Target, an AbiV family abortive infection protein from Flavobacterium (possibly one domain of it): MHYLEVDYRASSLNMVIKGLSSSIKEFQRSGEKNKWYDALFFLEDSEHIFGLAFIAFQNYINASIKDLTEQGGKQLQLEHYKHGDILPASGYTNIELIICLANYIKHKEDDNEEFHKHTKRVLSQFNLNTDKQCDITESAVFRGLDILDENWDLIAIKDSVLRWRKSAAAQILGTSDSGF

Starting nanobody, numbered sequentially like the target: EVQLVESGGGLVQAGDSLRLSCTASGRTSSLRVMAWFRQAPGKEREFVSVIKWSSGSTDYADSVRGRFSISADSAKNTVYLQMNSLKPEDTAVYYCAVSERSFIDYFLVEFFMAHWGQGTQVTVSS

Folding the sequences together gives this model.
């Protein structure tokens, strides 16, 4: 399609996030039915699912930037993450936080190599744990969810990412005078 | 720290109503969620109701839905539990609790409670 305002990636993202949200609900049902399945089991199990959601958001965000700009590169990515919603008392957007949480979950199981400087900077600004070994209750995944959506609602977070895509398209295509 | 004081308990007859209050004092600016729990003799403590401080969003245990109503007066740092159509099985010590975390999923809500009140006895005679 010649017109890049059409978001052909949205339906796949919608389906993936719906499936991951349903998986979280299934773990919640297990806790409601089985007394041995307590909150710690839920957090251990669900961290992986929330982590996969952040990775899916990152892939969608970065691919959308490439679609809209027809370019690659980290500097360009960082520029366009800023079209997200500004988070209170931070100066960073929800998109910047999502990207850093995706990077956190991707690399928390790596050997003793430290996180990238930008990831550490963003996580530290939100007072999120930058250590790879921490109590599950203090994982940056769950503390990050507290910031992104007070109900940990993956559908609500996805909707905010889709709003970012519309804002990014308006900025990139509306200010790009490619015809003129 | 945070101090929680419950009041309003007592002895009532089945079918009566009662209103419980819980007032938070101390360092309250970071509180996000307030909740009621109850513990009947010989039973485990169970969730009753929860309210988000900022949005007024609420949830209830199935056993009280439609009979109990939670509300808040943020100016007074106070949460209320209006208990209508009381039954003998509602007999318990009622506790209020608060959290600085915003997640209020029924399954997890007790796990994230940071501060608890002393409790107030509610007794419903048949």
């Amino acid at each position: 399609m010649h017109y890049l305002e059409v978001d052909y990636r949205a339906s796949s993202l919608n389906m993936v996030i719906k499936g991951l949200s349903s998986s979280i609900k299934e773990f919640q049902r297990s806790g409601e039915k089985n007394k041995w399945y307590d909150a710690l089991f839920f957090l251990e199990d669900s961290e992986h699912i929330f982590g996969l959601a952040f990775i899916a958001f990152q892939n969608y965000i970065n691919a959308s930037i490439k679609d809209l700009t027809e370019q690659g590169g980290k500097q360009l990515q960082l520029e366009h993450y800023k079209h997200g919603d500004i988070l209170p008392a931070s100066g960073y957007t929800n998109i910047e936080l999502i990207i850093c949480l995706a990077n956190y979950i991707k690399h928390k199981e790596d050997d003793n190599e430290e996180f990238h400087k930008h990831t550490k900077r963003v996580l530290s600004q939100f007072n999120l744990n930058t250590d790879k070994q921490c109590d599950i209750t203090e994982s940056a995944v769950f503390r990050g969810l507290d910031i992104l959506d007070e109900n940990w609602d993956l559908i609500a977070i996805k909707d905010s990412v889709l709003r970012w895509r519309k804002s990014a398209a308006a900025q990139i295509l509306g200010t790009s005078d490619s015809g003129f | 720290e945070v101090q929680l004081v419950e009041s309003g308990g007592g002895l009532v007859q089945a079918g009566d109503s009662l209103r419980l209050s819980c007032t938070a004092s101390g360092r309250t600016s970071s509180l996000r969620v307030m909740a009621w729990f109850r513990q009947a003799p010989g039973k485990e403590r169970e969730f009753v109701s929860v309210i988000k401080w900022s949005s007024g969003s609420t949830d209830y245990a199935d056993s009280v839905r439609g009979r109990f109503s939670i509300s808040a007066d943020s100016a007074k740092n106070t949460v209320y539990l209006q208990m209508n159509s009381l039954k003998p099985e509602d007999t318990a010590v009622y506790y209020c609790a608060v959290s600085e975390r915003s997640f209020i999923d029924y399954f997890l809500v007790e796990f994230f409670m940071a501060h608890w009140g002393q409790g107030t006895q509610v007794t419903v005679s048949s």

All structures and binding effects described here came from computation, and none was measured.

## Variant 1

With Y106E and L108S, predicted binding dropped. In the binder's CDR3 loop, Tyr106 had rested against target Glu32, and Leu108 against target Ala39 and Phe42. The variant could not be placed reliably, perhaps because glutamate repelled Glu32 or serine left a hydrophobic patch uncovered. The starting design remained the running best.

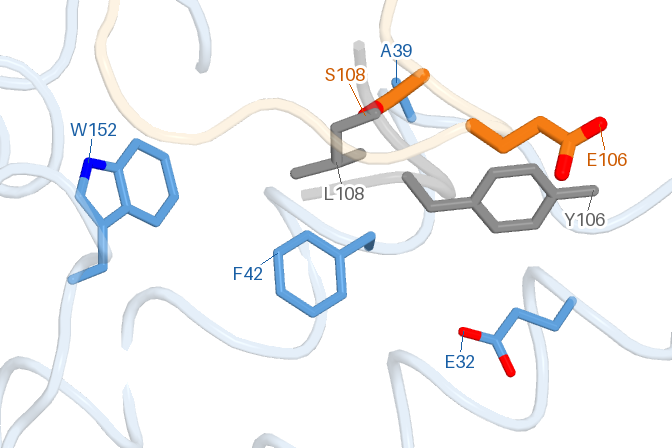
Y106E and L108S near target Glu32, Ala39 and Phe42, with old side chains gray, new ones orange and target residues blue. The close-ups each come from a single predicted structure, whose polar contacts are dashed; only those that persist from model to model count as bonds in the text.

## Variant 2

Y106H with F111Q made for a worse predicted binder. The binder's Phe111, also in CDR3, had covered target Ala39, Leu40 and Thr137, a largely nonpolar surface likely ill suited to glutamine. No dependable pose emerged, and the histidine beside target Glu32 may also have contributed.

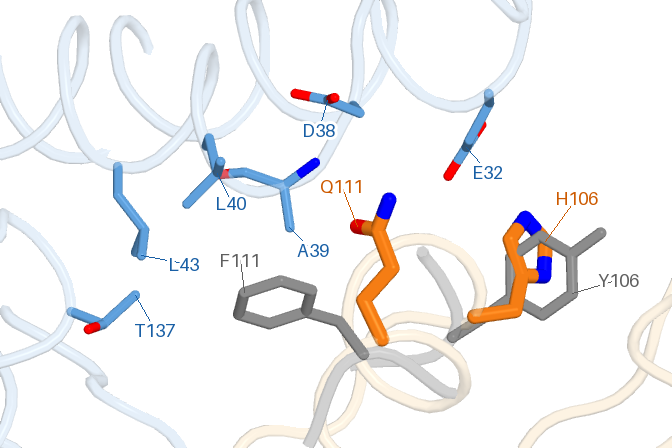
Y106H and F111Q near target Glu32, Ala39, Leu40 and Thr137.

## Variant 3

The R101Y and F107D pair greatly underperformed the running best in the prediction. Binder Arg101 had formed a salt bridge with target Asp146, while binder Phe107 lay across target Gly31, Asp38, Ala39 and Phe42. The new pose was uncertain, but an aspartate would plausibly lose that packing and repel Asp38.

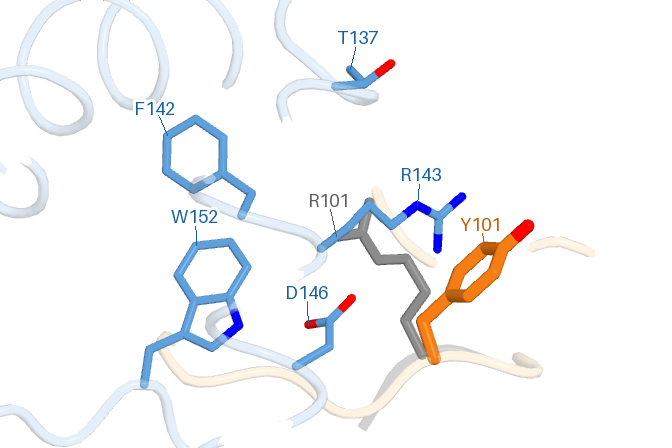
R101Y laid onto the earlier pose, near target Thr137, Arg143 and Asp146.

## Variant 4

K52R with R101L was predicted to enhance affinity, and became the running best. In CDR2, arginine kept lysine's salt bridge to target Glu150 and hydrogen bond to target Asn151.

Binder Leu101 gave up the Asp146 salt bridge and a hydrogen bond to the target's Thr137 backbone, lying against target Arg143 and Asp146 instead. The backbones of binder Ser102 and Phe103 gained hydrogen bonds to Asp146, and binder Leu108 reached target Trp152. Removing a positive charge beside Arg143 may have let the loop settle, though neither swap was tested alone.

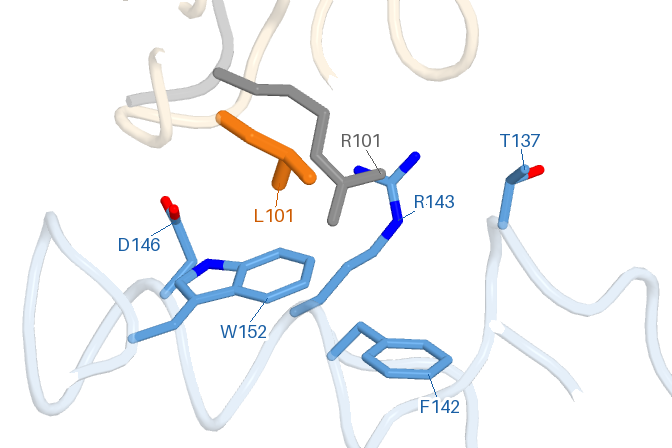
R101L near target Arg143, Asp146 and Trp152.

## Variant 5

Given F103Y and F111P, modelled binding fell sharply. The nanobody adopted a different pose, with its Pro111 against target Lys35, away from the patch that Phe111 had covered. Binder Tyr103 still met target Trp152 but lacked the backbone bond to Asp146. Proline, small and restrictive to the backbone, probably could not replace the aromatic anchor.

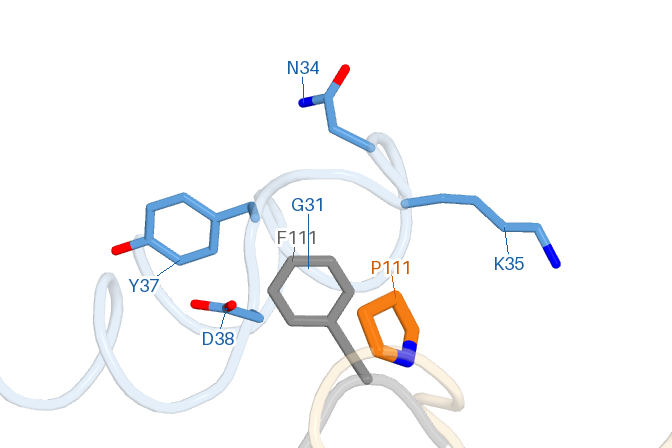
F111P near target Gly31 and Lys35, with the old binder laid onto the new pose.

## Variant 6

Against the target, R52Y and L101D made for a much worse predicted binder. The model found no trustworthy arrangement. Tyrosine could not reproduce the salt bridge to target Glu150, and aspartate would have put a negative charge beside target Asp146.

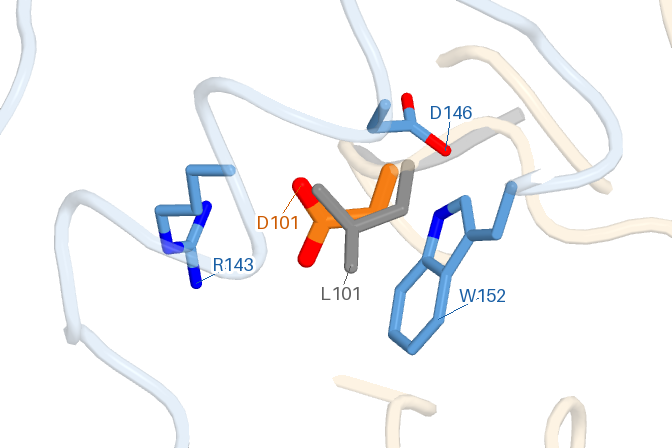
L101D laid onto the earlier pose, near target Arg143 and Asp146.

## Variant 7

R32K with D105S outperformed the running best in the prediction and replaced it. Binder Lys32, in CDR1, grazed target Asp146, whereas arginine had made no lasting contact. Binder Ser105 only brushed target Gln28, like the aspartate before it, and binder Arg52 gained a hydrogen bond to the target's Glu150 backbone. These small changes did not clearly explain the gain, although shedding a negative charge may have suited this acidic surface.

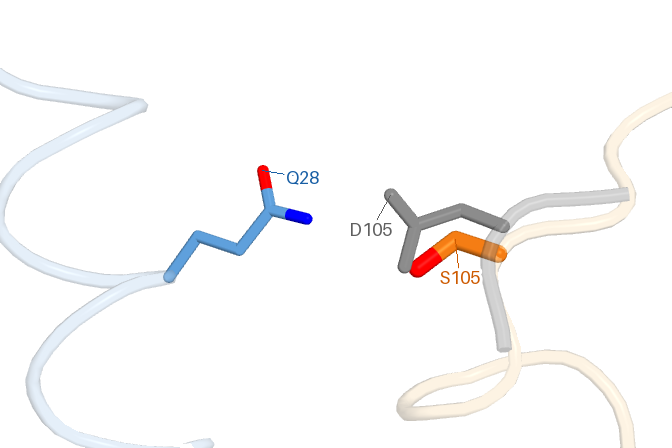
D105S beside target Gln28.

## Variant 8

S54G with L108R was predicted to reduce affinity greatly. Binder Leu108 had nestled among target Ala39, Phe42, Leu43 and Trp152; in a shifted pose, arginine merely skimmed target Lys35 and Tyr37. Binder Gly54 lost serine's faint contact with target Glu150. New polar contacts, including a salt bridge from binder Glu100 to target Arg143, apparently could not offset the lost hydrophobic packing and backbone bonds.

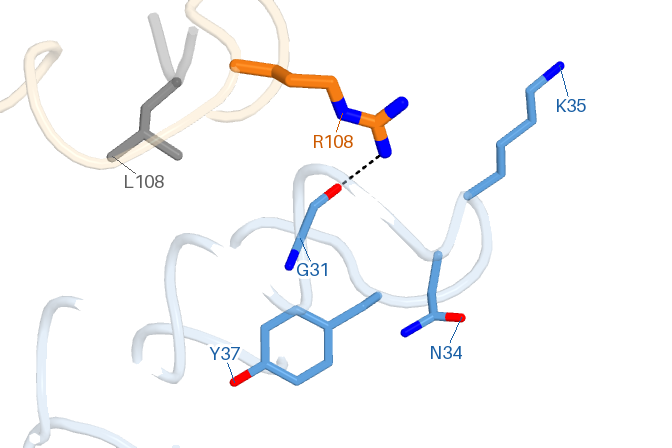
L108R near target Lys35 and Tyr37, with the old binder laid onto the new pose.

## Variant 9

With L101N, S102Y, F111Q and F112S, predicted binding dropped steeply, and the pose was unresolved. Binder Phe111 and Phe112 had together covered target Ala39, Leu40, Leu43, Thr137 and Trp152. Making both polar likely stripped much of the hydrophobic core, though the two swaps by target Asp146 could also have mattered.

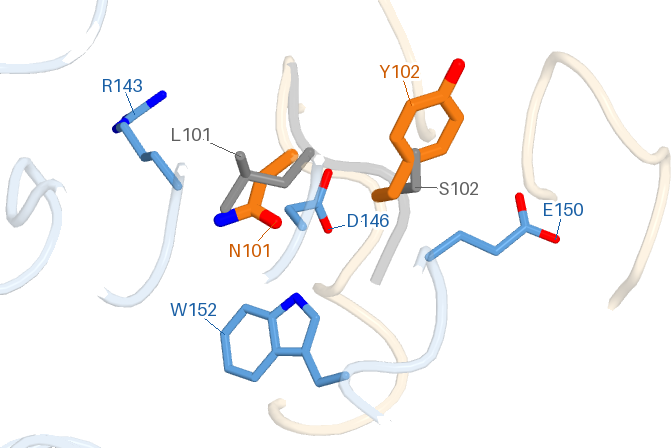
L101N and S102Y laid onto the earlier pose, near target Asp146 and Glu150.

## Variant 10

K32R, L101R, S105D and F112L made for a far worse predicted binder. The first three restored starting residues. Binder Arg101 regained its salt bridge to target Asp146 but again sat near Arg143, and the backbone bonds from binder residues 102 and 103 disappeared. Binder Leu112 hardly reached target Thr137 and lost phenylalanine's contacts with Leu43 and Trp152, suggesting it was too small.

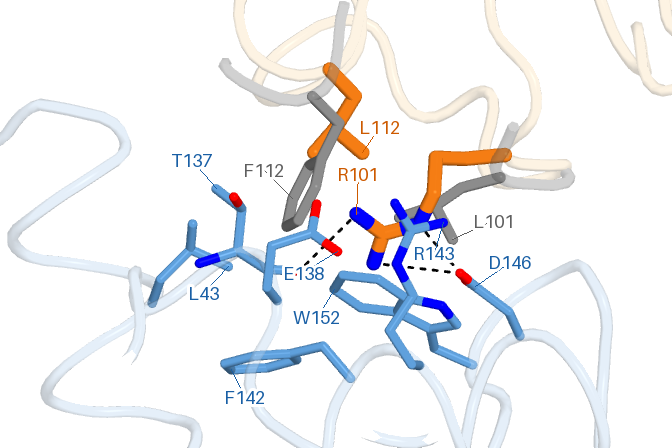
L101R and F112L near target Leu43, Thr137, Arg143, Asp146 and Trp152.

## Variant 11

The set Y106H, F107L, L108P and F112Y fell far short of the running best in the prediction. All four replaced residues had lain against the target, spanning its surface from Gly31 to Leu43 and across to Trp152. With no reliable model of the complex, the cause stayed open; proline may have distorted the loop.

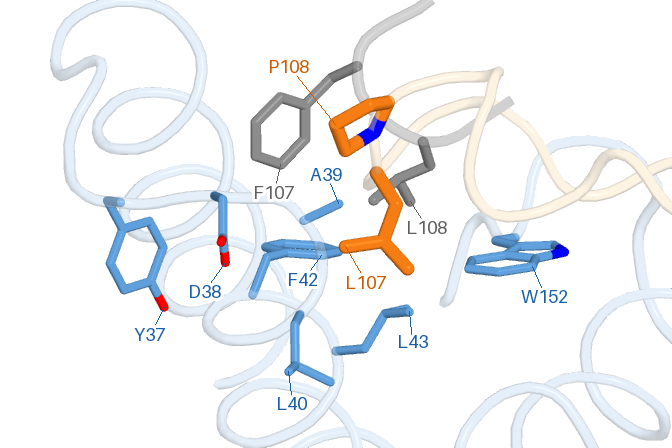
F107L and L108P laid onto the earlier pose, near target Ala39, Phe42 and Leu43.

## Variant 12

S102G with F111P was a strongly affinity-reducing change in the model. Binder Gly102 lost serine's contacts with target Asp146 and Glu150, and binder Pro111 moved to target Gly31 and Lys35. Both variants carrying this proline changed pose, suggesting that Phe111 helped fix the nanobody's orientation.

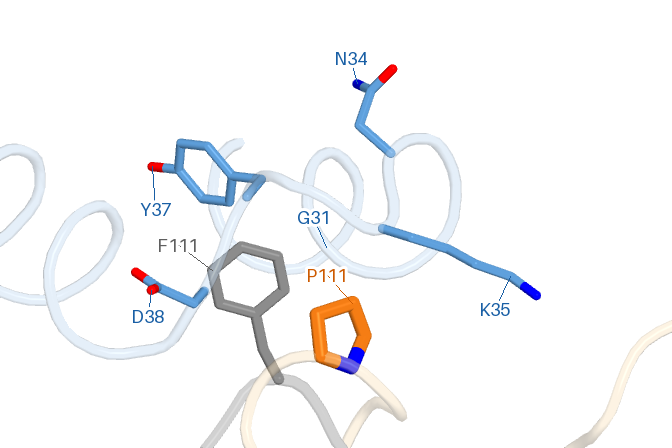
F111P near target Gly31 and Lys35, with the old binder laid onto the new pose.

## Variant 13

Given L101D and Y106R, computed binding declined sharply. Arginine might have paired with target Glu32, where the tyrosine had rested, but no credible pose supported this. As in variant 6, binder Asp101 would have faced a like charge on target Asp146.

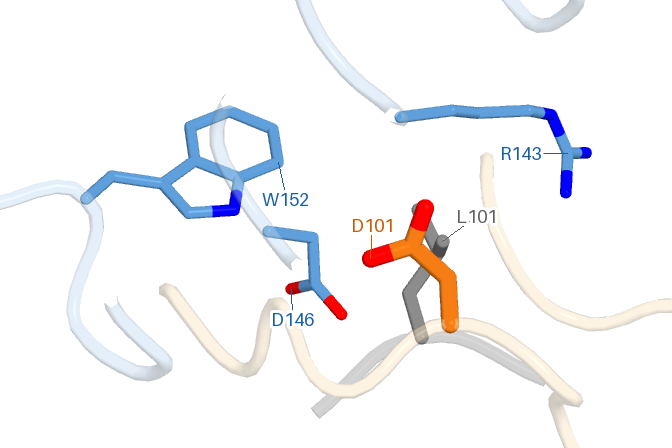
L101D laid onto the earlier pose, near target Arg143 and Asp146.

## Variant 14

F103R and S105G made for a worse predicted binder. Binder Arg103 still touched target Trp152 and hydrogen-bonded to target Gln28 and the Asn151 backbone, but lost the backbone bond to Asp146. Binder Gly105 no longer reached Gln28. An aromatic ring probably fitted beside Asn151 and Trp152 better than a flexible, charged chain.

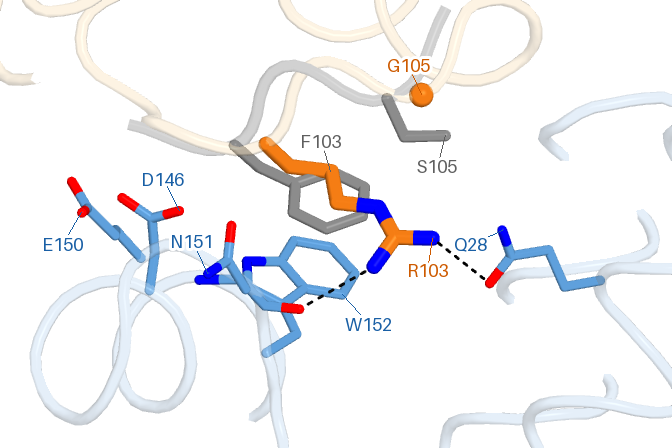
F103R and S105G near target Gln28, Asn151 and Trp152.

## Variant 15

R52H with L101R underperformed the running best in the prediction. Binder His52 hydrogen-bonded to target Glu150 but lost the salt bridge and the bond to Asn151. Binder Ser55 and Ser57 also engaged Glu150. Binder Arg101 again paired with target Asp146 while the loop's backbone bonds to that residue vanished, suggesting that the two arrangements competed.

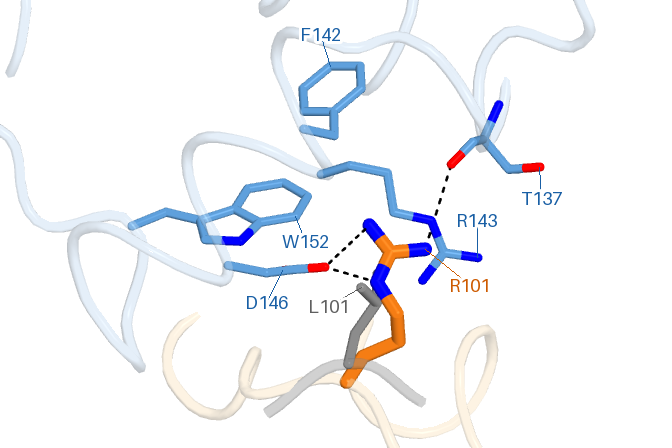
L101R near target Thr137, Arg143 and Asp146.

## Variant 16

F107S with F111V was predicted to weaken affinity greatly. The binder's two rings had flanked target Ala39, one reaching Phe42 and the other Leu40 and Leu43. The complex could not be modelled with confidence. Valine kept position 111 nonpolar, but shrinking both side chains likely left too little surface buried.

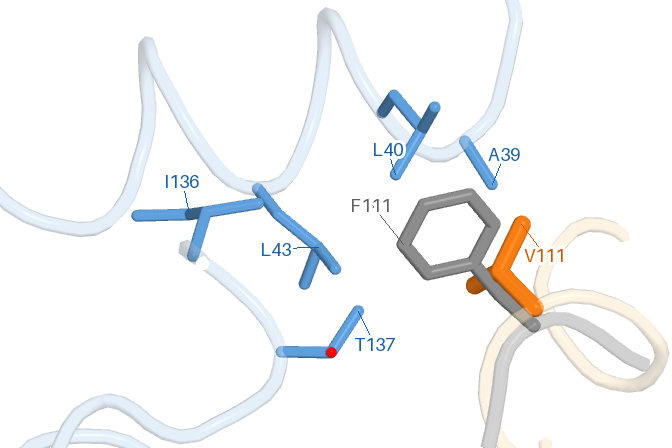
F111V near target Ala39, Leu40 and Leu43.

## Variant 17

With S30G, S102H, F103Y and L108V, predicted binding rose, and all four swaps entered the running best. Binder His102 kept the backbone bond to target Asp146 and added a side-chain hydrogen bond and packing there. Binder Tyr103 preserved phenylalanine's contacts, while the smaller Val108 held target Phe42 and Leu43 but released Ala39 and Trp152.

Binder Ser105 gained a hydrogen bond to target Gln28, and binder Phe112 reached target Phe142. Position 30, in CDR1, made no persistent contact before or after. The histidine offered a plausible explanation, but its effect was not isolated.

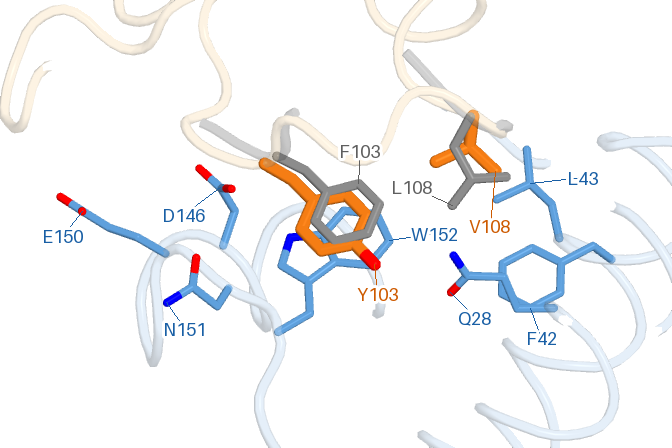
F103Y and L108V near target Phe42, Leu43, Asn151 and Trp152.

## Variant 18

H102S, S105D, F107L and F112L made for a much worse predicted binder. Binder Leu107 only grazed target Glu32, leaving phenylalanine's site. Binder Leu112 moved to target Ala39 and Phe42, away from Phe142 and Trp152, and binder Phe111 lost target Leu40. Binder Ser102 and Asp105 still formed hydrogen bonds, and Lys32 gained a salt bridge to target Asp146, but these apparently could not compensate for the missing rings.

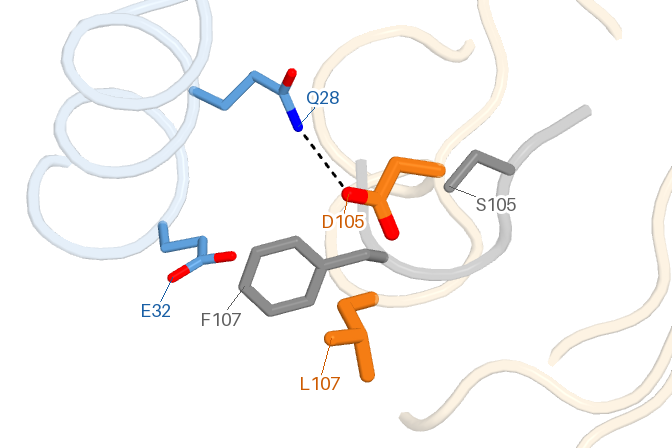
F107L and S105D near target Gln28 and Glu32, with the old binder laid onto the new pose.

## The final design

Variant 17 was the best overall, with a confidently modelled interface and far better predicted binding than the start. It carried S30G, R32K, K52R, R101L, S102H, F103Y, D105S and L108V.

Final sequence: EVQLVESGGGLVQAGDSLRLSCTASGRTSGLKVMAWFRQAPGKEREFVSVIRWSSGSTDYADSVRGRFSISADSAKNTVYLQMNSLKPEDTAVYYCAVSELHYISYFVVEFFMAHWGQGTQVTVSS

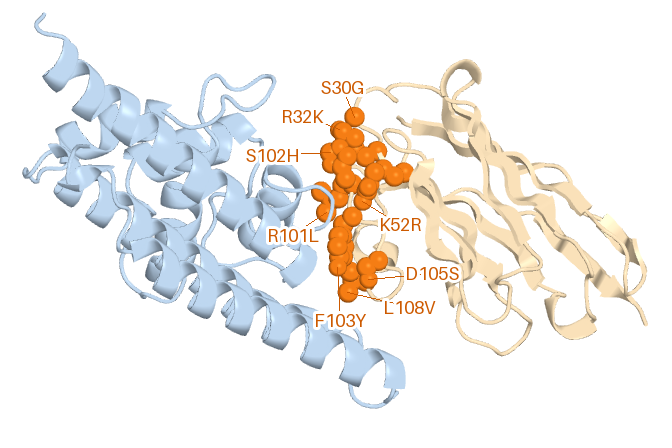
The final complex, with the target pale blue, the binder pale orange and side chains that differ from the start as orange spheres.

## What the target wanted

Because the swaps came in groups, these preferences were inferences. The predictions favored a hydrophobic CDR3 face over the target's Ala39, Leu40, Phe42, Leu43, Phe142 and Trp152: phenylalanine at binder positions 107, 111 and 112, with valine or leucine at 108. They also favored an aromatic ring at binder 103 by target Asn151 and Trp152, and tyrosine at 106 by target Glu32.

At the polar edge, they favored arginine at binder 52 for target Glu150, leucine at 101 beside target Arg143, histidine at 102 for target Asp146, and serine at 105 for target Gln28. The backbone bonds from binder 102 and 103 to Asp146 appeared worth preserving. The changes to avoid were either charge at 101, smaller or polar replacements for the three phenylalanines, and proline or charge in the hydrophobic face, since extra polar contacts never rescued a predicted loss of that packing.